# Mutating a minibinder against Streptomyces orotate phosphoribosyltransferase

The target is orotate phosphoribosyltransferase from Streptomyces, possibly a single domain of it.

Target sequence: MTAPTTSAVLADRITAAFQPGPYQLPDGRTLDSYFDPYQLTCDPLLLRETAAALAALLPPDTEVVAGPALAAIPLVTAISLQTGLPAAYVRAAPKEHGTWRQIEGADLEGRRTVLIDDTARSGASVLYGARLLRIAGARVTTALCVLDRDAGATTLLTEHRMTLSALLTDPGSVR

Starting binder sequence: MKLTKEELAEKIFTETVKAHKKLKRELREKGIIPNEENPEYIKYREKIFKSVQKLFDEFEKRFL

The two are predicted to dock like this:
């Protein structure tokens, strides 16, 4: 579902974060373009506006915002600052010691937590982050992202009792 | 006898650590570029994390 709160101006700025191709994958395939979330988060006005649009999608009973390293962290922090909600951060990999914790920041036990990510494709990465939050005790039923590539994420997340909302849905079709 | 919620959460933590260590080792040994647009990387990651996914599935079924 594309967010009704995403203004035409913000949608244009999100679209401008696409890097025109060709982008060559290691297996020799070429993409026409790719989305670079750092183009949104490196600019303070874009980060503020993007975070505000995401925050407007938060369920009213949200208690924590969380997201994975690295690209989503600026979004999580900016949303936390704007909303006053505590933040949690998902490491890319657990600490190497056997008392592992892959989640940093706020206590999650019993709290309604929304997962923030920059991009969703198949949804596998979003689901993995959500599952880590759930193991840590969080109640996670909502994920938000800047860009949904419309590549199966909504279906996958629905199968795991989650909804996905995005500021923009763009499968990367030819312009 | 089935694991308790706490025991299953602990098992998921330990198996996730093992899976990440195995993934890091195998990517290096096989020269696989860890890139989300690389299908070979995605395939290997899914293979290595399959047992962890099953534990997540059990946790969700029983406790969520």
């Amino acid at each position: 579902m594309t967010a009704p709160t995403t203004s035409a101006v913000l949608a244009d700025r999100i679209t401008a974060a696409f890097q025109p191709g060709p982008y060559q994958l290691p297996d020799g395939r070429t993409l026409d373009s790719y989305f670079d979330p750092y183009q949104l988060t490196c600019d303070p006005l874009l980060l503020r506006e993007t975070a505000a649009a995401l925050a407007a999608l938060l369920p009213p009973d949200t208690e924590v915002v969380a997201g994975p390293a690295l690209a989503a962290i600026p979004l999580v922090t900016a949303i936390s600052l704007q909303t006053g909600l505590p933040a949690a951060y998902v490491r890319a990999a657990p600490k190497e010691h056997g008392t592992w914790r892959q989640i940093e920041g706020a206590d999650l036990e019993g709290r309604r937590t929304v997962l923030i990510d920059d991009t969703a494709r198949s949804g596998a990465s979003v689901l993995y982050g959500a599952r880590l939050l759930r193991i840590a005790g969080a109640r996670v039923t909502t994920a938000l992202c800047v860009l949904d590539r419309d590549a199966g994420a909504t279906t996958l997340l629905t199968e795991h009792r989650m909804t996905l909302s995005a500021l923009l849905t763009d499968p990367g079709s030819v312009r | 006898m089935k694991l308790t919620k706490e025991e299953l959460a602990e098992k998921i933590f330990t198996e996730t650590v093992k899976a990440h260590k195995k993934l890091k080792r195998e990517l290096r040994e096989k020269g696989i570029i860890p890139n989300e647009e690389n299908p070979e990387y995605i395939k290997y990651r899914e293979k290595i994390f399959k047992s962890v996914q099953k534990l997540f599935d059990e946790f969700e079924k029983r406790f969520l």

All structures and effects on binding described here are a model's predictions, and none was measured.

## Variant 1: E36Y

The binder's loop residue E36 grazed the target's S125. Replacing it with tyrosine reduced predicted binding. Y36 only brushed the target's R121, so the ring probably gained too little to offset losing a negative charge near that arginine.

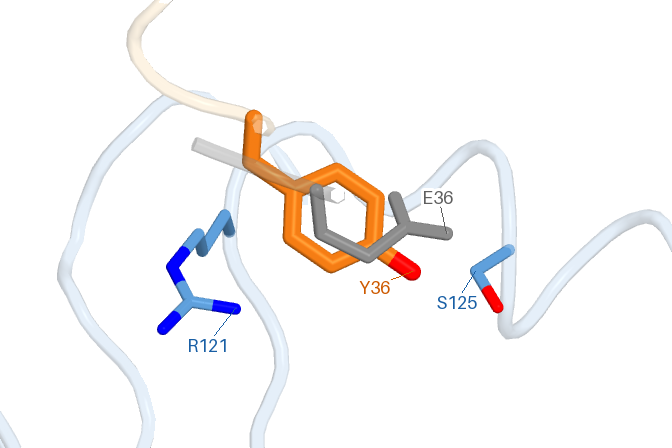
E36Y beside the target's R121 and S125, with the old side chain gray, the new one orange and target residues blue. Only one of the repeated predictions is pictured each time, with dashes for its possible hydrogen bonds; the text follows the consensus of the predictions, so the two can differ.

## Variant 2: Q53N

Q53, in the binder's second helix, made slight contact with the target's R131. The asparagine variant ranked better and became the parent sequence. The shorter amide kept the same faint contact, which leaves the gain unexplained.

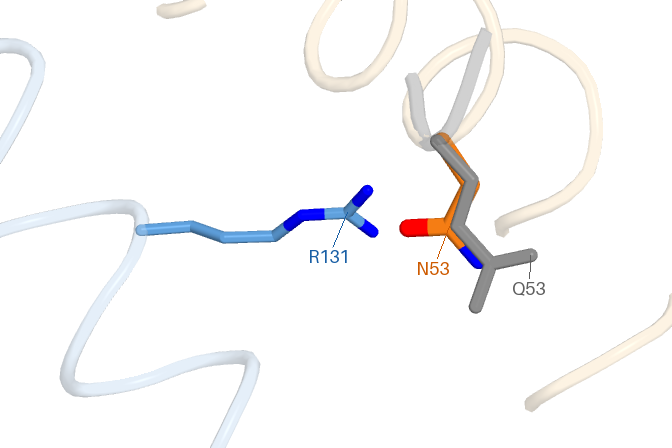
Q53N near the target's R131.

## Variant 3: I33L

The binder's I33 lay in the loop, just reaching the target's P26. With leucine there, predicted binding was essentially unchanged, and the parent sequence was kept. L33 had no lasting contact with the target, suggesting that the original one mattered little.

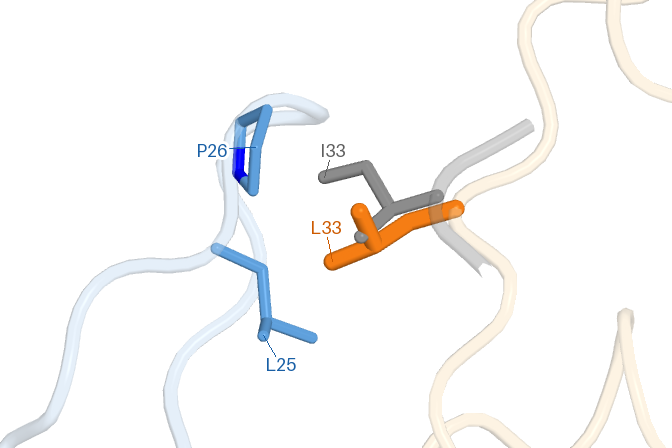
I33L near the target's L25 and P26.

## Variant 4: A9W

A9, in the binder's first helix, skimmed the target's W100 and I135. Tryptophan here was inferior by the score. W9 rested against I135 and new contacts formed elsewhere, but the binder's E60 lost its salt bridge to the target's R134 and its packing with R131. The bulky ring may have disturbed the fit of the second helix.

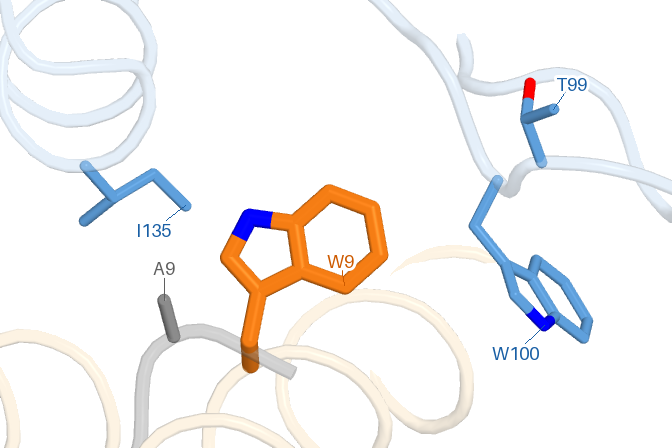
A9W with the target's T99, W100 and I135.

## Variant 5: E60Q

E60, late in the binder's second helix, formed salt bridges with the target's R131 and R134, leaned against R131 and hydrogen-bonded to H160. Glutamine made the design much less likely to bind, by the model. Of those contacts, Q60 kept only the hydrogen bond. Since the two side chains are nearly the same shape, the negative charge was probably what counted beside these arginines.

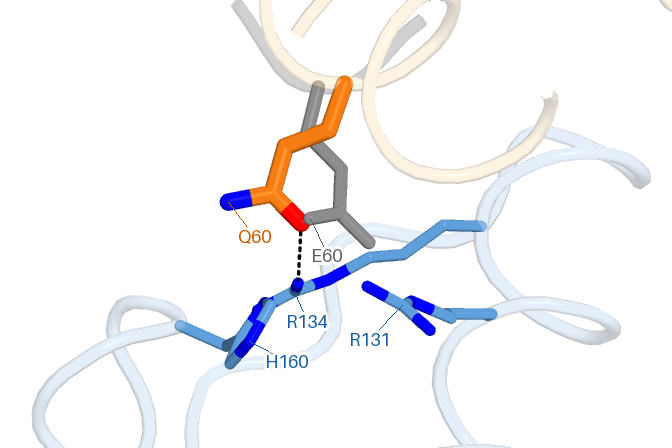
E60Q with the target's R131, R134 and H160.

## Variant 6: F56I

The binder's F56, in the second helix, nestled against the target's Y128, R131 and I135. Predicted binding was greatly reduced with isoleucine. I56 no longer reached Y128, and the binder also lost H20's hydrogen bond to that tyrosine and E60's salt bridge to the target's R134. A short, branched side chain apparently could not span the surface that the ring had covered.

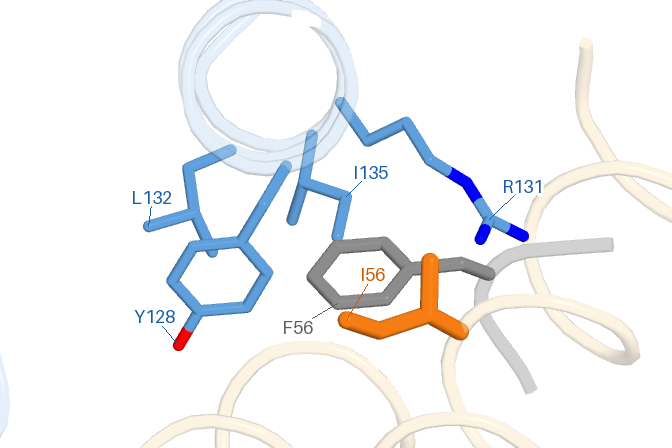
F56I among the target's Y128, R131, L132 and I135.

## Variant 7: E29K

E29, in the binder's first helix, had no persistent contact with the target. The lysine variant ranked about level with the parent sequence and was not carried forward. K29 also stayed clear of the target, presumably why reversing the charge mattered so little.

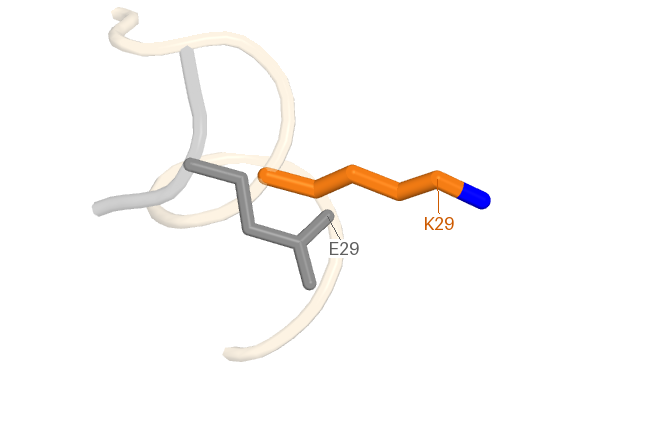
E29K, with no target residue close enough to draw.

## Variant 8: R45P

R45, in the binder's second helix, lightly brushed the target's Y128. Proline at this position ranked far worse. P45 made no regular contact, the binder shifted on the target, and its E60 stopped packing against the target's R131. Proline cannot donate a backbone hydrogen bond, so it probably distorted the helix.

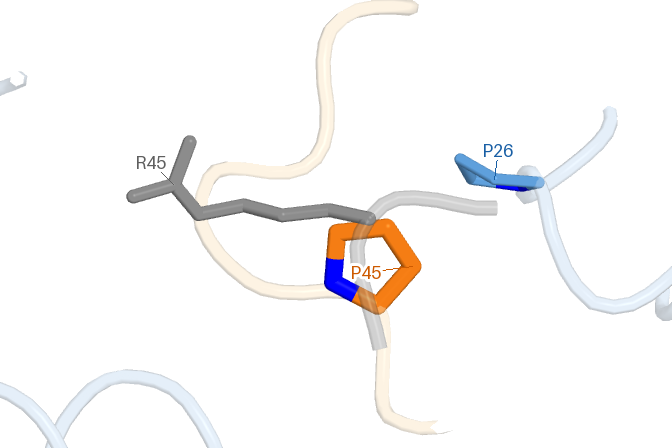
R45P near the target's P26, with the old binder laid onto the new pose.

## Variant 9: H20I

H20, in the binder's first helix, sat against the target's A93, P94 and Y128 and hydrogen-bonded to the tyrosine. The isoleucine variant was less likely to bind, by the model. I20 retained only the A93 contact, and the binder's E60 lost its salt bridge to the target's R134. A purely hydrophobic side chain seems a poor match for a site offering a hydrogen bond.

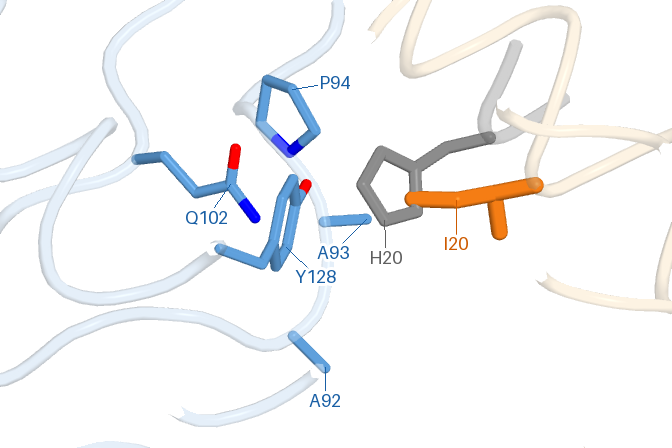
H20I with the target's A92, A93, P94, Q102 and Y128.

## Variant 10: F49W

The ring of F49, in the binder's second helix, lay against the target's Y128. Enlarging it to tryptophan reduced predicted binding. W49 still met Y128, but the binder's N38 lost contact with the target's P26. The larger ring may have nudged the loop away, though the contacts do not settle this.

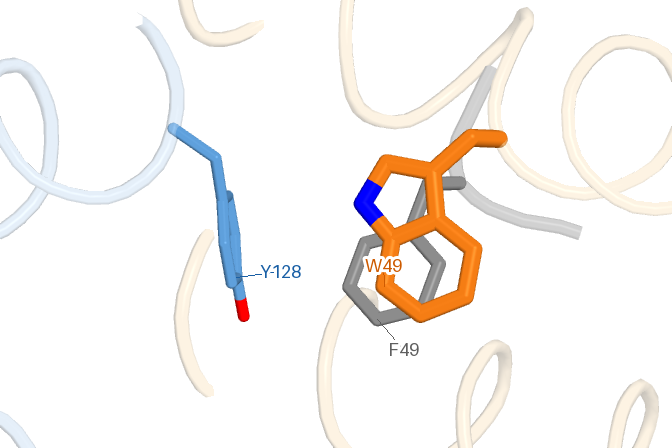
F49W beside the target's Y128.

## Variant 11: F59Q

F59, near the end of the binder's second helix, covered the target's I135. The glutamine variant was far inferior by the score. The model could no longer place the binder with confidence, so no new contacts could be assigned. A polar amide was probably a poor substitute for the ring over this hydrophobic residue.

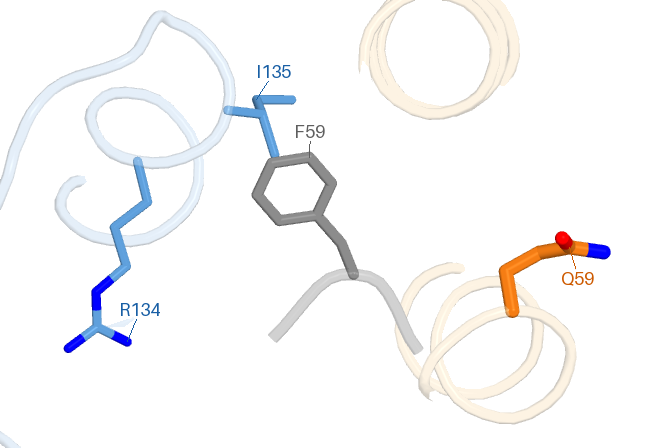
F59Q near the target's R134 and I135, with the variant laid onto the earlier design's pose.

## Variant 12: V17L

The binder's V17, in the first helix, rested on the target's P94. Leucine ranked worse. L17 touched both P94 and the target's E96, and the binder's K21 gained a salt bridge to E96. However, the binder's E60 lost its salt bridge to the target's R134 and its packing with R131. Extra bulk may have tilted the binder, trading valuable contacts for lesser ones.

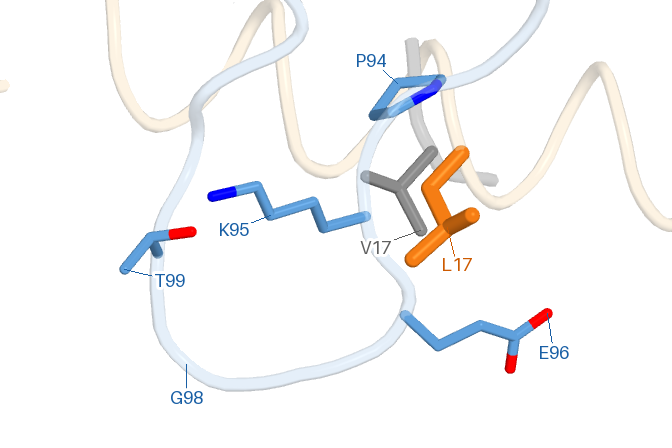
V17L beside the target's P94, K95, E96, G98 and T99.

## Variant 13: F49S

Serine was next tried in place of the binder's F49, which lay against the target's Y128. Predicted binding was sharply reduced. S49 made no stable contact with the target. Together with F49W, this suggests that the site needs a sizeable ring, with phenylalanine the closer fit.

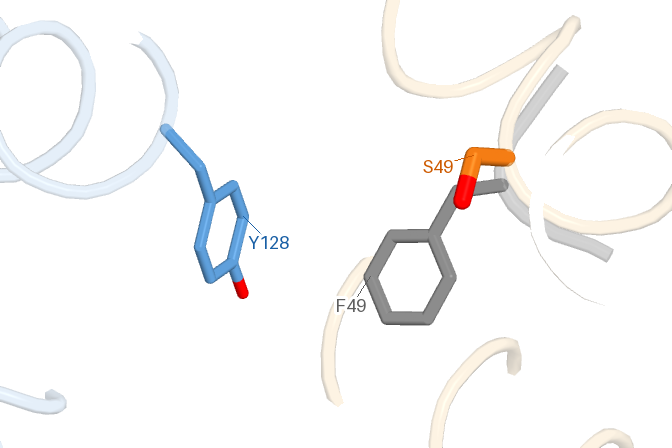
F49S beside the target's Y128.

## Variant 14: H20Y

Tyrosine replaced the binder's H20, which contacted the target's A93 and P94 and hydrogen-bonded to Y128. The result was inferior by the score. Y20 touched the same residues but formed no hydrogen bond, suggesting that ring packing alone could not replace histidine's well-placed nitrogen.

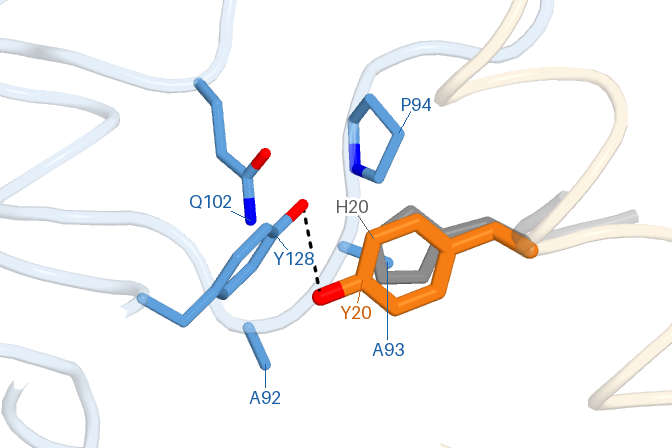
H20Y with the target's A92, A93, P94, Q102 and Y128.

## Variant 15: H20N

The binder's H20, with its hydrogen bond to the target's Y128 and contacts with A93 and P94, was changed to asparagine. By the model, this variant was much less likely to bind. N20 only grazed P94 and Y128. Although polar, it was probably too small to fill the site or reach its hydrogen-bond partner.

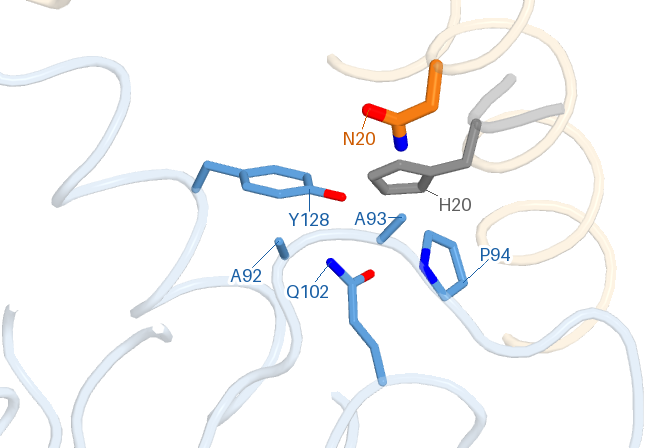
H20N with the target's A92, A93, P94, Q102 and Y128.

## Variant 16: E6K

E6, early in the binder's first helix, made no consistent contact with the target. Lysine improved predicted binding, and this variant, which also carried Q53N, became the parent sequence. K6 stayed off the target too, while the binder's F13 gained contact with the target's R101. Any effect was presumably indirect, and the contacts do not establish its cause.

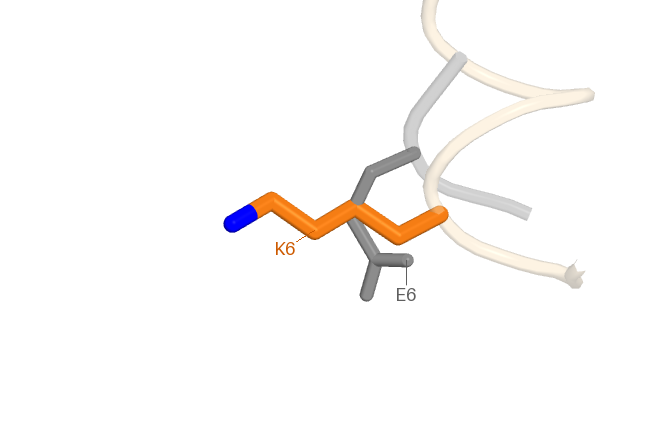
E6K, with no target residue close enough to draw.

## Variant 17: H20Y

H20Y was repeated on the new parent sequence, where the binder's H20 still met the target's A93, P94 and Y128 and hydrogen-bonded to the last. It again ranked worse. Y20 kept A93 and P94 but this time lost Y128 altogether. Every replacement for H20 gave up the hydrogen bond, a likely shared cause of their decline.

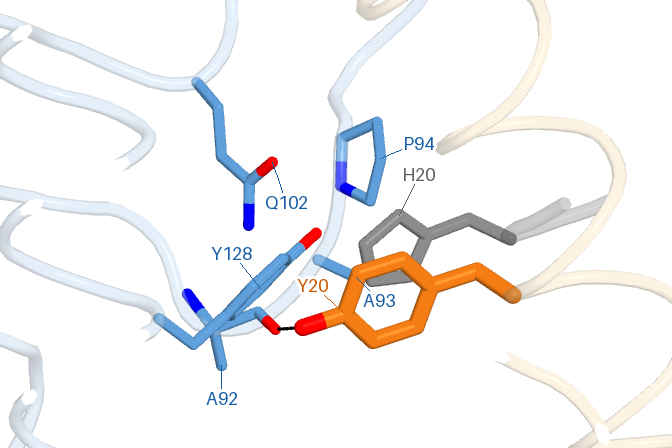
H20Y with the target's A92, A93, P94, Q102 and Y128.

## Variant 18: F56Y

This mutation added a hydroxyl to the binder's F56, which spanned the target's Y128, R131 and I135. Predicted binding was reduced. Y56 held on to R131 and I135 but lost Y128. The hydroxyl may have forced the ring to sit differently, although the cost was smaller than with isoleucine.

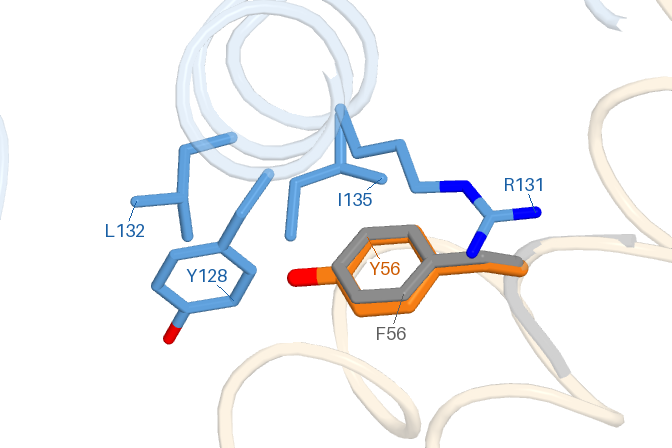
F56Y among the target's Y128, R131, L132 and I135.

## Variant 19: F56Q

Glutamine took the place of the binder's F56, the ring set against the target's Y128, R131 and I135. The variant ranked far worse. Q56 contacted only R131, and the binder's H20 no longer lay against Y128. Every substitution at position 56 lost contact with Y128, and those without a ring fared worst, suggesting a need for a flat, nonpolar side chain.

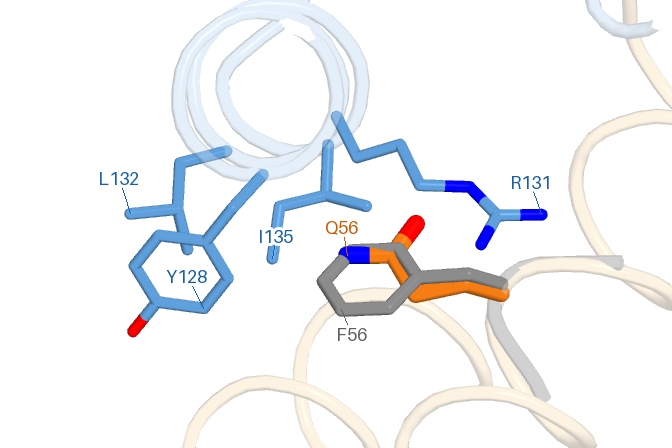
F56Q among the target's Y128, R131, L132 and I135.

## The final design

The best design carried E6K+Q53N. It ranked far better than the starting binder, and its interface was predicted with confidence.

Final sequence: MKLTKKELAEKIFTETVKAHKKLKRELREKGIIPNEENPEYIKYREKIFKSVNKLFDEFEKRFL

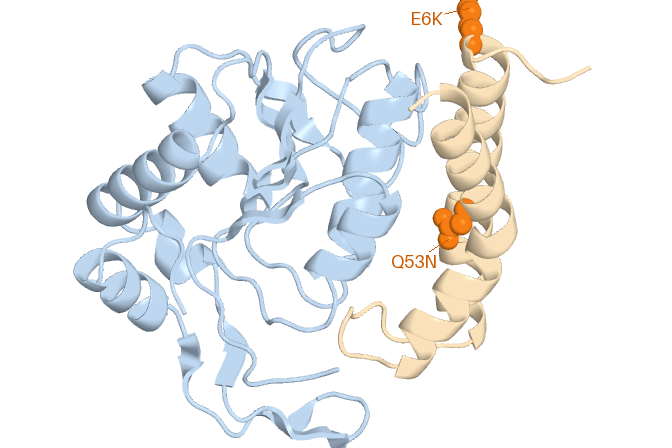
The final complex, with the target pale blue, the binder pale orange and the side chains that differ from the start as orange spheres.

## What the target wants from a binder

The predictions favor a binder that covers the target's helical face at Y128, R131 and I135. Phenylalanine was preferred at binder position 49 against Y128, at 59 against I135, and at 56 between them. They also favor histidine at binder position 20, which lay against the target's A93 and P94 while hydrogen-bonding to Y128, and a negative charge at 60, facing the target's R131 and R134.

Around these anchors, the model preferred the binder's compact A9 and V17 to larger residues, and its E36 to tyrosine. Proline within the second helix, polar replacements for the phenylalanines and loss of the charge at 60 are the changes to avoid, along with any of the tested swaps for H20. Added bulk often created contacts while costing others. The predicted gains came from the binder's K6 and N53, which had little or no direct contact with the target, so peripheral positions are worth exploring while the anchors stay intact.